The target was a DUF6894 family protein from Hyphomicrobiales.

Target sequence: MPHYFFDIQDDHHCAYDDIGFDCDDVEAVRCHALAALPTLARDAGPDGDRQVISVLVRDAEGGRILKASLTLTVEWDETAGSPPDDPSS

Starting binder sequence: QSDKELIALIIALILLFLEFKKKIDDDKKNPKETKIEYYIAILRRIKWFFSKNPDYSKYKEKFREIMKEFANGDDDDALKLLLDIFEEVSQ

Predicted complex (target, then binder):
């Protein structure tokens, strides 16, 4: 059974996977990476008006297989007001 | 001397293990698919903890063994290893 590594990257940290997990094939890996993103976003919590969380999958030879990302954004409407501009924060 | 940060990590991981067990029982999903989802979450918490808490580095290998047992072995044995650490640091 092929062995894959799941690195996790967000805006503050990169978690390097040096253990890995056995998966049936690359299509299963793709599905697993996609399924994990909502859980990682929930666990990370809100982080500003733009947040990117990524799972980078590597194979046993160190080759990059895929990168799955989730981007959460807030865009402020001009009529609702401008984004906060507070130099003290 | 307090091990507050380490105990908080252990409790968070126990909750993830319990959530994993419940999801398998309730949803009757493929345990392997659910296992990798929780492996990724556990990995993130452990790696983040040791990046922020270098003073606890003597426990780093123990938590690596927990991740290995969860991923490639028996998740019940991984939980036992976690509970052994909890008992050790809580005495």
């Amino acid at each position: 059974m092929p062995h894959y590594f799941f690195d996790i990257q967000d805006d503050h940290h990169c978690a390097y996977d040096d253990i890995g997990f056995d998966c049936d094939d690359v299509e299963a890996v793709r599905c697993h990476a996609l399924a994990a993103l909502p859980t990682l976003a929930r666990d990370a919590g809100p982080d500003g008006d733009r947040q990117v969380i990524s799972v980078l999958v590597r194979d046993a030879e160190g080759g990059r297989i895929l990168k799955a990302s989730l981007t959460l954004t807030v865009e402020w409407d001009e009529t609702a007001g401008s984004p906060p501009d507070d130099p003290s924060s | 001397q307090s091990d507050k940060e380490l105990i908080a990590l252990i409790i968070a991981l126990i909750l993830l293990f319990l959530e994993f067990k419940k999801k398998i029982d309730d949803d009757k999903k493929n345990p392997k698919e659910t296992k990798i989802e929780y492996y990724i979450a556990i990995l993130r918490r452990i790696k983040w903890f040791f990046s922020k808490n270098p003073d606890y580095s003597k426990y780093k290998e123990k938590f690596r063994e927990i991740m290995k047992e969860f991923a490639n072995g028996d998740d019940d044995d991984a939980l036992k290893l976690l509970l052994d650490i909890f008992e050790e640091v809580s005495q």

All structures and binding outcomes here were computational predictions, and none was measured.

## Step 1: Leu43→Arg

Our calculations indicated that Leu43→Arg in the binder disfavored complex formation. On helix 2, the leucine had rested against the target's Ile8 and Asp17. Arginine formed a salt bridge with Asp17 and hydrogen bonds to the target backbone at Phe6 and Ala15, but left Ile8. These polar gains apparently did not repay the lost hydrophobic packing, and the starting design remained the template, the best design so far.

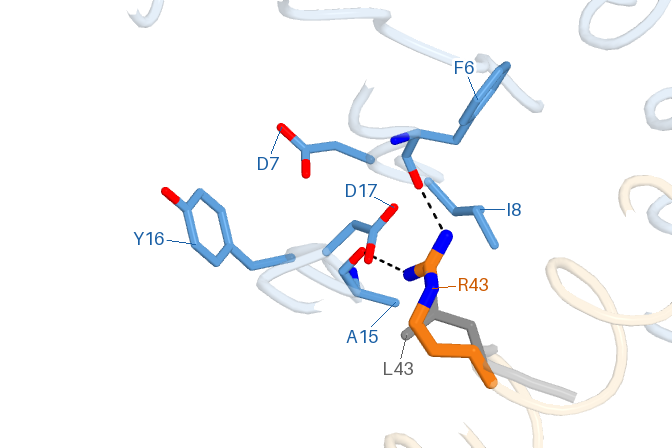
Leu43→Arg near target Phe6, Ile8, Ala15 and Asp17, with the old side chain gray, the new one orange and target residues blue. In every panel, a dashed line is a polar contact in that particular model; the text follows the consensus of the predictions, so the two can differ.

## Step 2: Tyr39→Asn + Ala71→Asp

The predicted change in binding for Tyr39→Asn + Ala71→Asp was a large decrease. Binder Tyr39 had lain against the target's Asp17 and Phe21, hydrogen bonding to Asp17 and the Gly20 backbone, while Ala71 on helix 3 also touched Phe21. The variant could not be placed reliably on the target. Stripping nonpolar cover from Phe21 was a plausible cause, though neither replacement could be singled out.

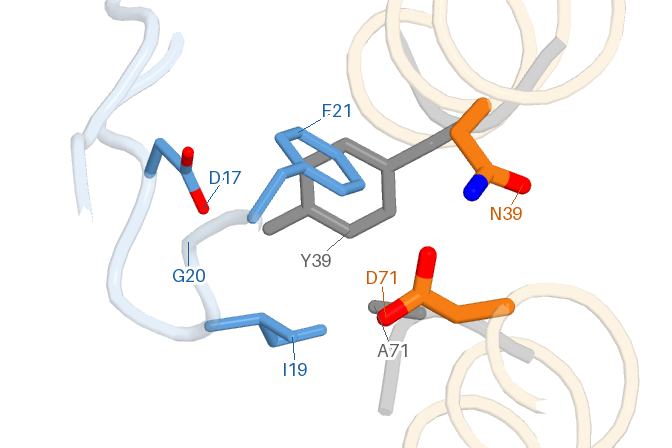
Tyr39→Asn + Ala71→Asp, with target Asp17, Ile19, Gly20 and Phe21.

## Step 3: Leu43→Arg + Lys68→Trp

Leu43→Arg + Lys68→Trp was expected to make the binder much less potent than the template. Arg43 again gave up target Ile8 while pairing with Asp17. On helix 3, tryptophan leaned on target Ile19 just as lysine had. The drop exceeded that for arginine alone, suggesting an added cost from the bulky ring, although its contacts did not show why.

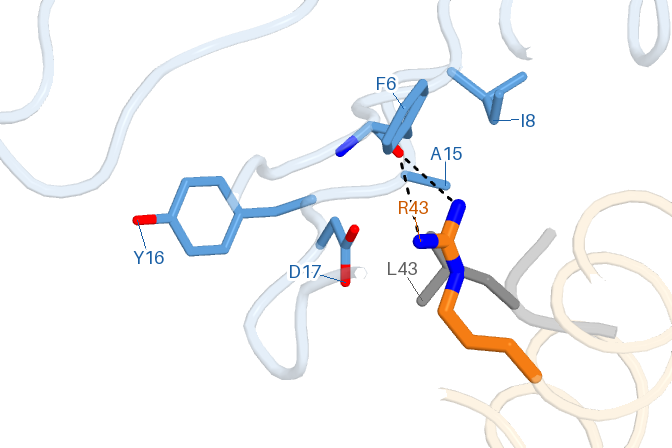
Leu43→Arg, with target Phe6, Ile8, Ala15 and Asp17.

## Step 4: Ile36→Glu

In the calculations, Ile36→Glu worked against complex formation. This helix 2 isoleucine had sat among the target's Phe6, Phe21 and His32. Glutamate kept those neighbors, reached Cys23 and hydrogen bonded to His32. Shielding a carboxylate from water among aromatic rings probably cost more than the new bond returned.

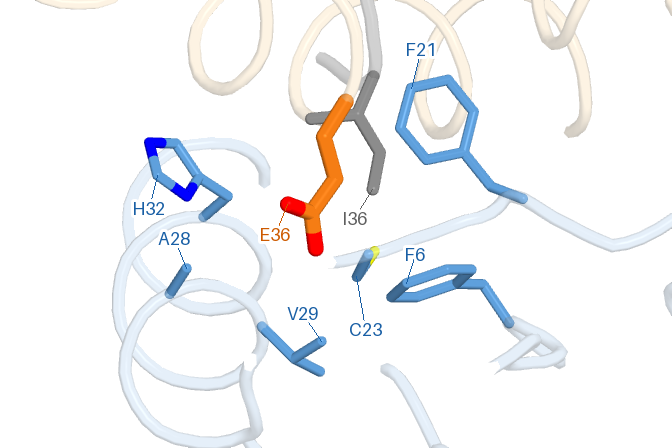
Ile36→Glu, with target Phe6, Phe21, Cys23 and His32.

## Step 5: Tyr39→Gln + Ala71→Glu

For Tyr39→Gln + Ala71→Glu, predicted binding fell sharply. As in step 2, no trustworthy binding arrangement emerged, so longer polar side chains did not rescue the loss of tyrosine and alanine. Removing the ring, putting an acid beside target Phe21, or both could have been responsible.

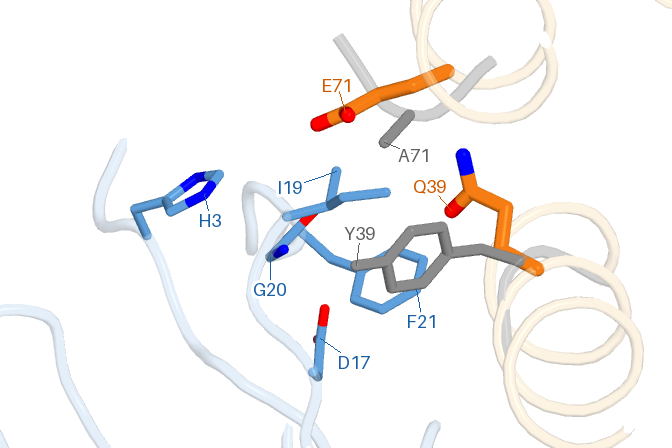
Tyr39→Gln + Ala71→Glu, with target Asp17, Ile19, Gly20 and Phe21.

## Step 6: Glu19→Gln + Lys47→Met

Glu19→Gln + Lys47→Met left the binder less potent than the template in the model. On helix 1, Glu19 had formed a salt bridge with target Arg42, which glutamine only grazed. On helix 2, methionine kept the lysine's contact with target Ala15, but lost its salt bridge to Asp18 and hydrogen bond to the Tyr16 backbone. Either lost charge could have mattered.

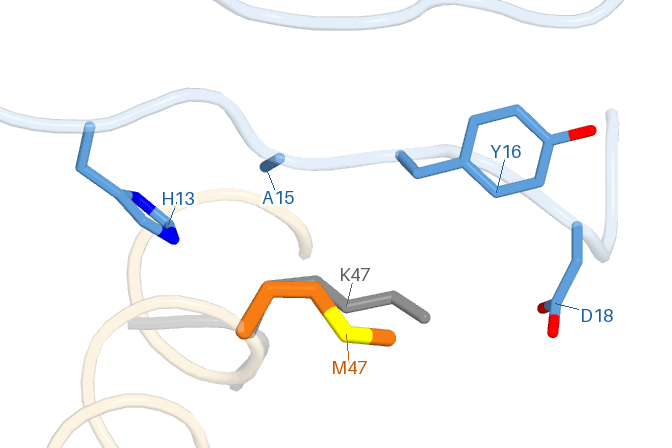
Lys47→Met, with target Ala15, Tyr16 and Asp18.

## Step 7: Ile40→Leu + Ser57→Ala

Our calculations indicated that Ile40→Leu + Ser57→Ala strongly favored complex formation. Binder Ile40, on helix 2, had contacted the target's Phe6, Ile8, Ala36 and Leu40, and leucine kept all but Ala36. Elsewhere, binder Leu16, Glu33 and Glu37 gained packing against target Asp43, Ala35 and Thr39, respectively. Position 57 on helix 3 had no lasting target contact before or after.

Leucine's different branching may have seated the helix better, and alanine may have stabilized helix 3, but their shares could not be separated. Both were carried into the new template.

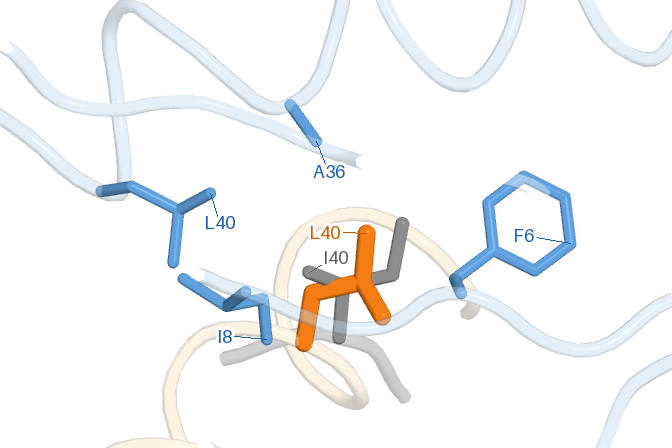
Ile40→Leu, with target Phe6, Ile8, Ala36 and Leu40.

## Step 8: Arg44→Gln + Asn72→Ser

The computed effect of Arg44→Gln + Asn72→Ser was a large decrease in binding. Binder Arg44 had laid its long chain across the target's Ile8, Leu40 and Ala44 while forming salt bridges with Asp10 and Asp43. Glutamine retained only the packing on Ile8 and Leu40. Since position 72 held no steady target contact in either form, the arginine was the likelier source of the loss.

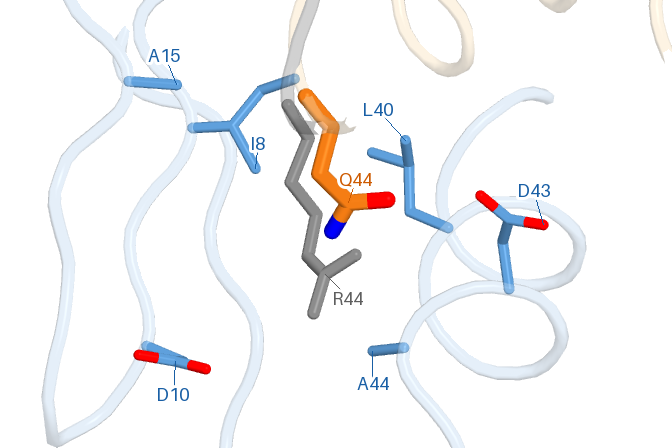
Arg44→Gln, with target Ile8, Asp10, Leu40, Asp43 and Ala44.

## Step 9: Lys47→Leu

Lys47→Leu was predicted to render the binder far less potent than the template. Like methionine earlier, leucine touched target Ala15 but could neither pair with Asp18 nor hydrogen bond to the Tyr16 backbone. This time the replacement stood alone, supporting a preference for a long, positive side chain beside this acidic loop.

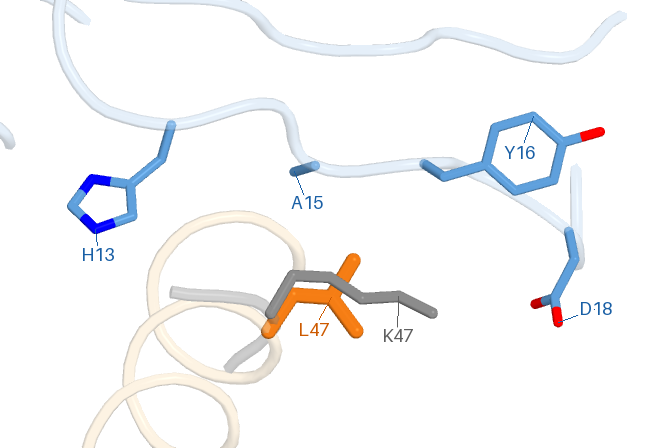
Lys47→Leu, with target Ala15, Tyr16 and Asp18.

## Step 10: Ala41→Gln

According to the calculations, Ala41→Gln disfavored the complex. The alanine on helix 2 had only brushed the target's Thr39, Leu40 and Asp43. Glutamine settled against Thr39, but binder Leu16, Glu33 and Tyr38 lost their packing on the same target helix. The larger side chain may have nudged its neighbors away.

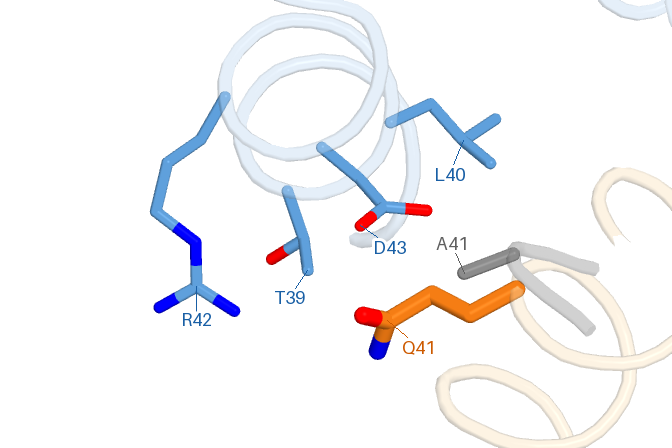
Ala41→Gln, with target Thr39, Leu40 and Asp43.

## Step 11: Ala41→Leu + Trp48→Val

Predicted binding was essentially unchanged by Ala41→Leu + Trp48→Val. Leu41 made fuller contact with the target's Thr39, Leu40 and Asp43, while Val48 kept target His13 but lost the tryptophan's reach to His12. Binder Leu16 and Tyr38 also lost their packing, and Glu19 its salt bridge. Gains and losses may have canceled, and the template was kept.

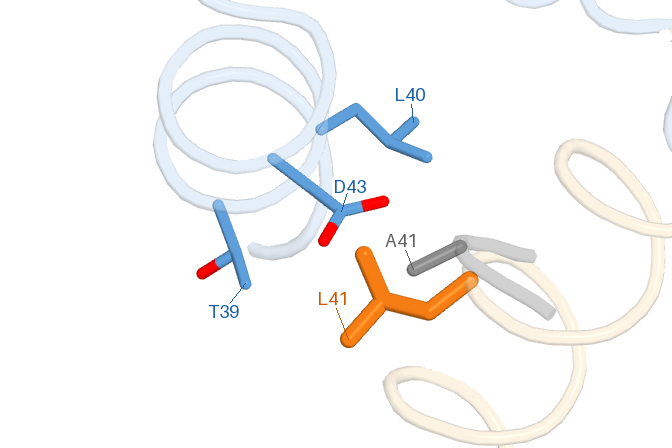
Ala41→Leu, with target Thr39, Leu40 and Asp43.

## Step 12: Leu16→Gln + Arg45→Tyr

Leu16→Gln + Arg45→Tyr was expected to leave the binder much less potent. Both original residues had touched target Asp43: Leu16 from helix 1, and Arg45 from helix 2, with a salt bridge and a hydrogen bond to its backbone. Neither new side chain held on to the target, and binder Glu19 lost its pairing with Arg42. This edge of the interface appeared to loosen as a whole.

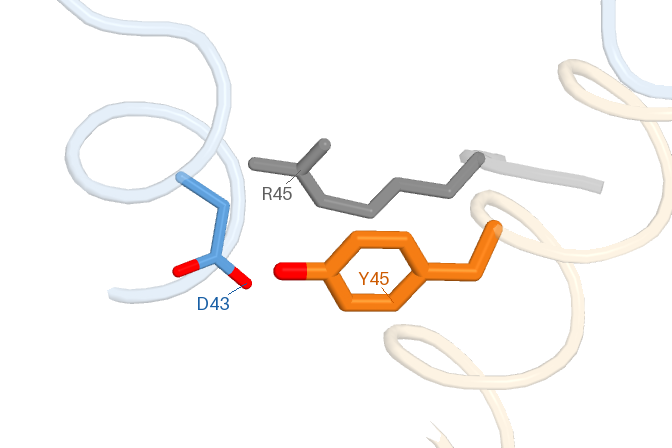
Arg45→Tyr, with target Asp43.

## Step 13: Arg45→Tyr + Asn72→Tyr

Our calculations indicated that Arg45→Tyr + Asn72→Tyr strongly disfavored complex formation. Tyr45 lay against target Asp43 without the arginine's salt bridge or hydrogen bond. Tyr72 reached target His3, adding packing and a hydrogen bond where asparagine had had no steady partner. Together with step 12, this pointed toward Arg45 as important, although it was never replaced alone.

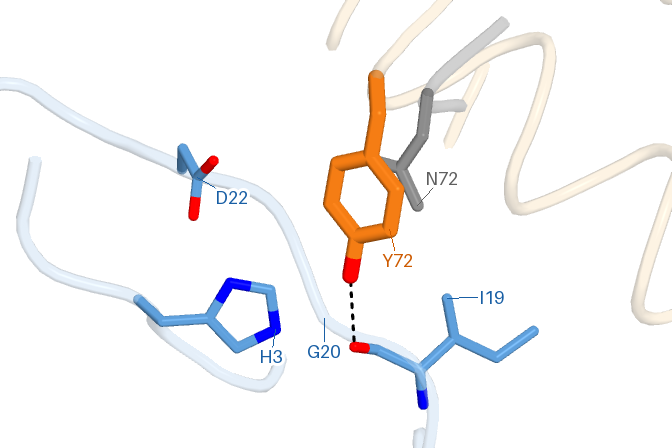
Asn72→Tyr, with target His3, Ile19, Gly20 and Asp22.

## Step 14: Leu40→Tyr

For binder Leu40→Tyr, the predicted change in binding was a steep decrease. Tyrosine kept the target's Phe6, Ile8 and Leu40 and added Ala36, but binder Glu33 and Tyr38 lost their packing on target Ala35 and Thr39. A rigid ring with a polar tip probably fitted this hydrophobic site less well than an aliphatic side chain did.

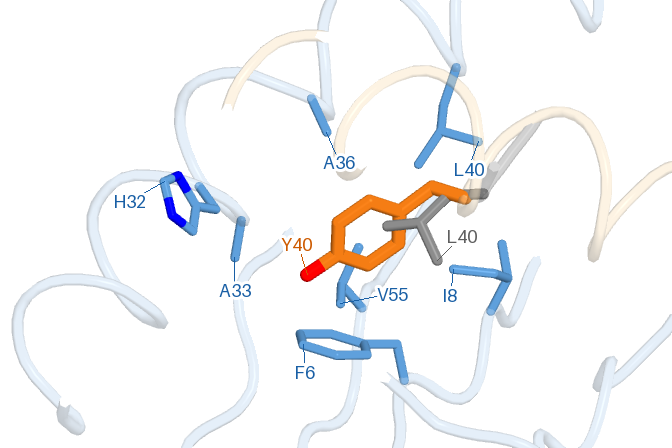
Binder Leu40→Tyr, with target Phe6, Ile8, Ala36 and Leu40.

## Step 15: Lys47→Arg + Lys68→His

With Lys47→Arg + Lys68→His, the binder was modelled as about equally potent. Arginine reproduced the lysine's contacts with target Ala15, the Tyr16 backbone and Asp18, consistent with either positive residue serving here. Histidine preserved the packing on target Ile19. With no clear advantage, neither was carried forward.

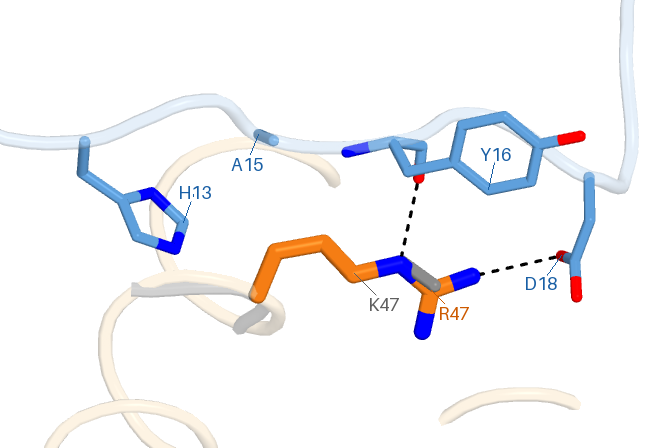
Lys47→Arg, with target Ala15, Tyr16 and Asp18.

## Step 16: Tyr38→Asn

The calculations showed Tyr38→Asn weighing heavily against complex formation. The tyrosine on helix 2 had rested on target Thr39, whereas asparagine found no stable partner. Binder Glu33, Lys35 and Glu37 also lost packing contacts. The ring may have steadied this stretch, and asparagine's poor fit to helices may have added to the cost.

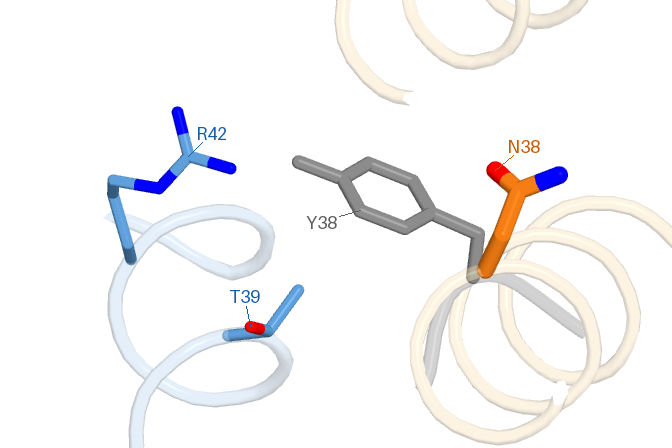
Tyr38→Asn, with target Thr39 and Arg42.

## Step 17: Glu33→Thr

The computed effect of Glu33→Thr was an increase in binding. Near the start of helix 2, glutamate had touched target Ala35, while threonine packed against and hydrogen bonded to His32. That short polar contact may have helped, as may shedding a negative charge near an acidic target.

Binder Lys47 lost its polar links to target Tyr16 and Asp18, and Ser51 its hydrogen bond to His13, so the contacts explained the gain only in part. Thr33 joined the template.

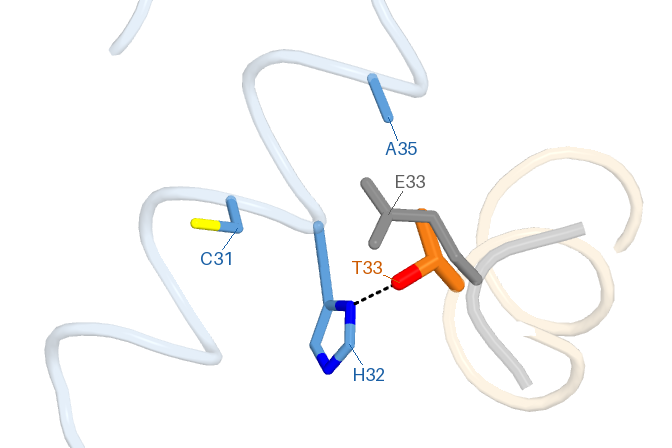
Glu33→Thr, with target His32 and Ala35.

## Step 18: Ala41→Leu

Ala41→Leu was predicted to make the binder less potent than the updated template. Leucine again pressed against the target's Thr39, Leu40 and Asp43, but binder Leu16, Thr33 and Glu37 lost packing on that helix. As with glutamine, added bulk seemed to displace other contacts. The neutral result in step 11 had involved Trp48→Val and an earlier template, either of which could account for the difference. Ala41 stayed.

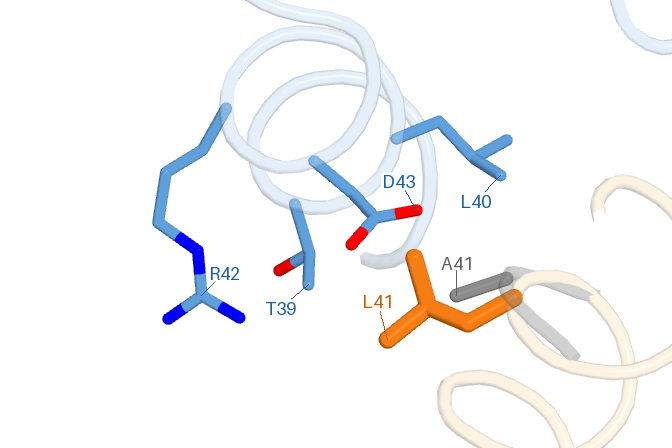
Ala41→Leu, with target Thr39, Leu40, Arg42 and Asp43.

## The final design and what the target favored

The best design came from step 17 and carried Glu33→Thr + Ile40→Leu + Ser57→Ala. Its interface was modelled with confidence, and its predicted binding was far better than that of the starting design.

Final binder sequence: QSDKELIALIIALILLFLEFKKKIDDDKKNPKTTKIEYYLAILRRIKWFFSKNPDYAKYKEKFREIMKEFANGDDDDALKLLLDIFEEVSQ

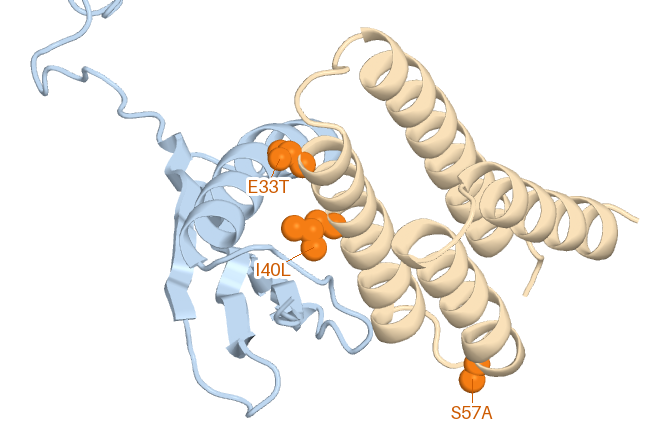
The final complex, with the target pale blue, the binder pale orange and the side chains that differ from the start as orange spheres.

The predictions favored an interface carried by binder helix 2, with aliphatic side chains at its center: Ile36, Leu40 and Leu43, covering the target's Phe6, Ile8, Phe21 and Leu40. Around them, they favored Tyr38 against target Thr39, a small Ala41, and Thr33 beside target His32. Tyr39 and Ala71 near target Phe21 were supported as a pair, and Ala57 only in company with Leu40.

Toward the target's acidic residues, the predictions favored long, positive side chains: Arg44 near Asp10, Arg45 near Asp43, and lysine or arginine at 47 near Asp18. The arginines at 44 and 45 were replaced only alongside other changes, and the Lys47 salt bridge was absent from the final model, so those explanations remained tentative.

The changes to avoid, by these predictions, were charges at binder positions 36 and 43, tyrosine at 40, extra bulk at 41, asparagine at 38, polar replacements at 39 and 71 together, and loss of the positive residues. New hydrogen bonds or extra contacts often failed to pay when they came at the expense of the existing fit.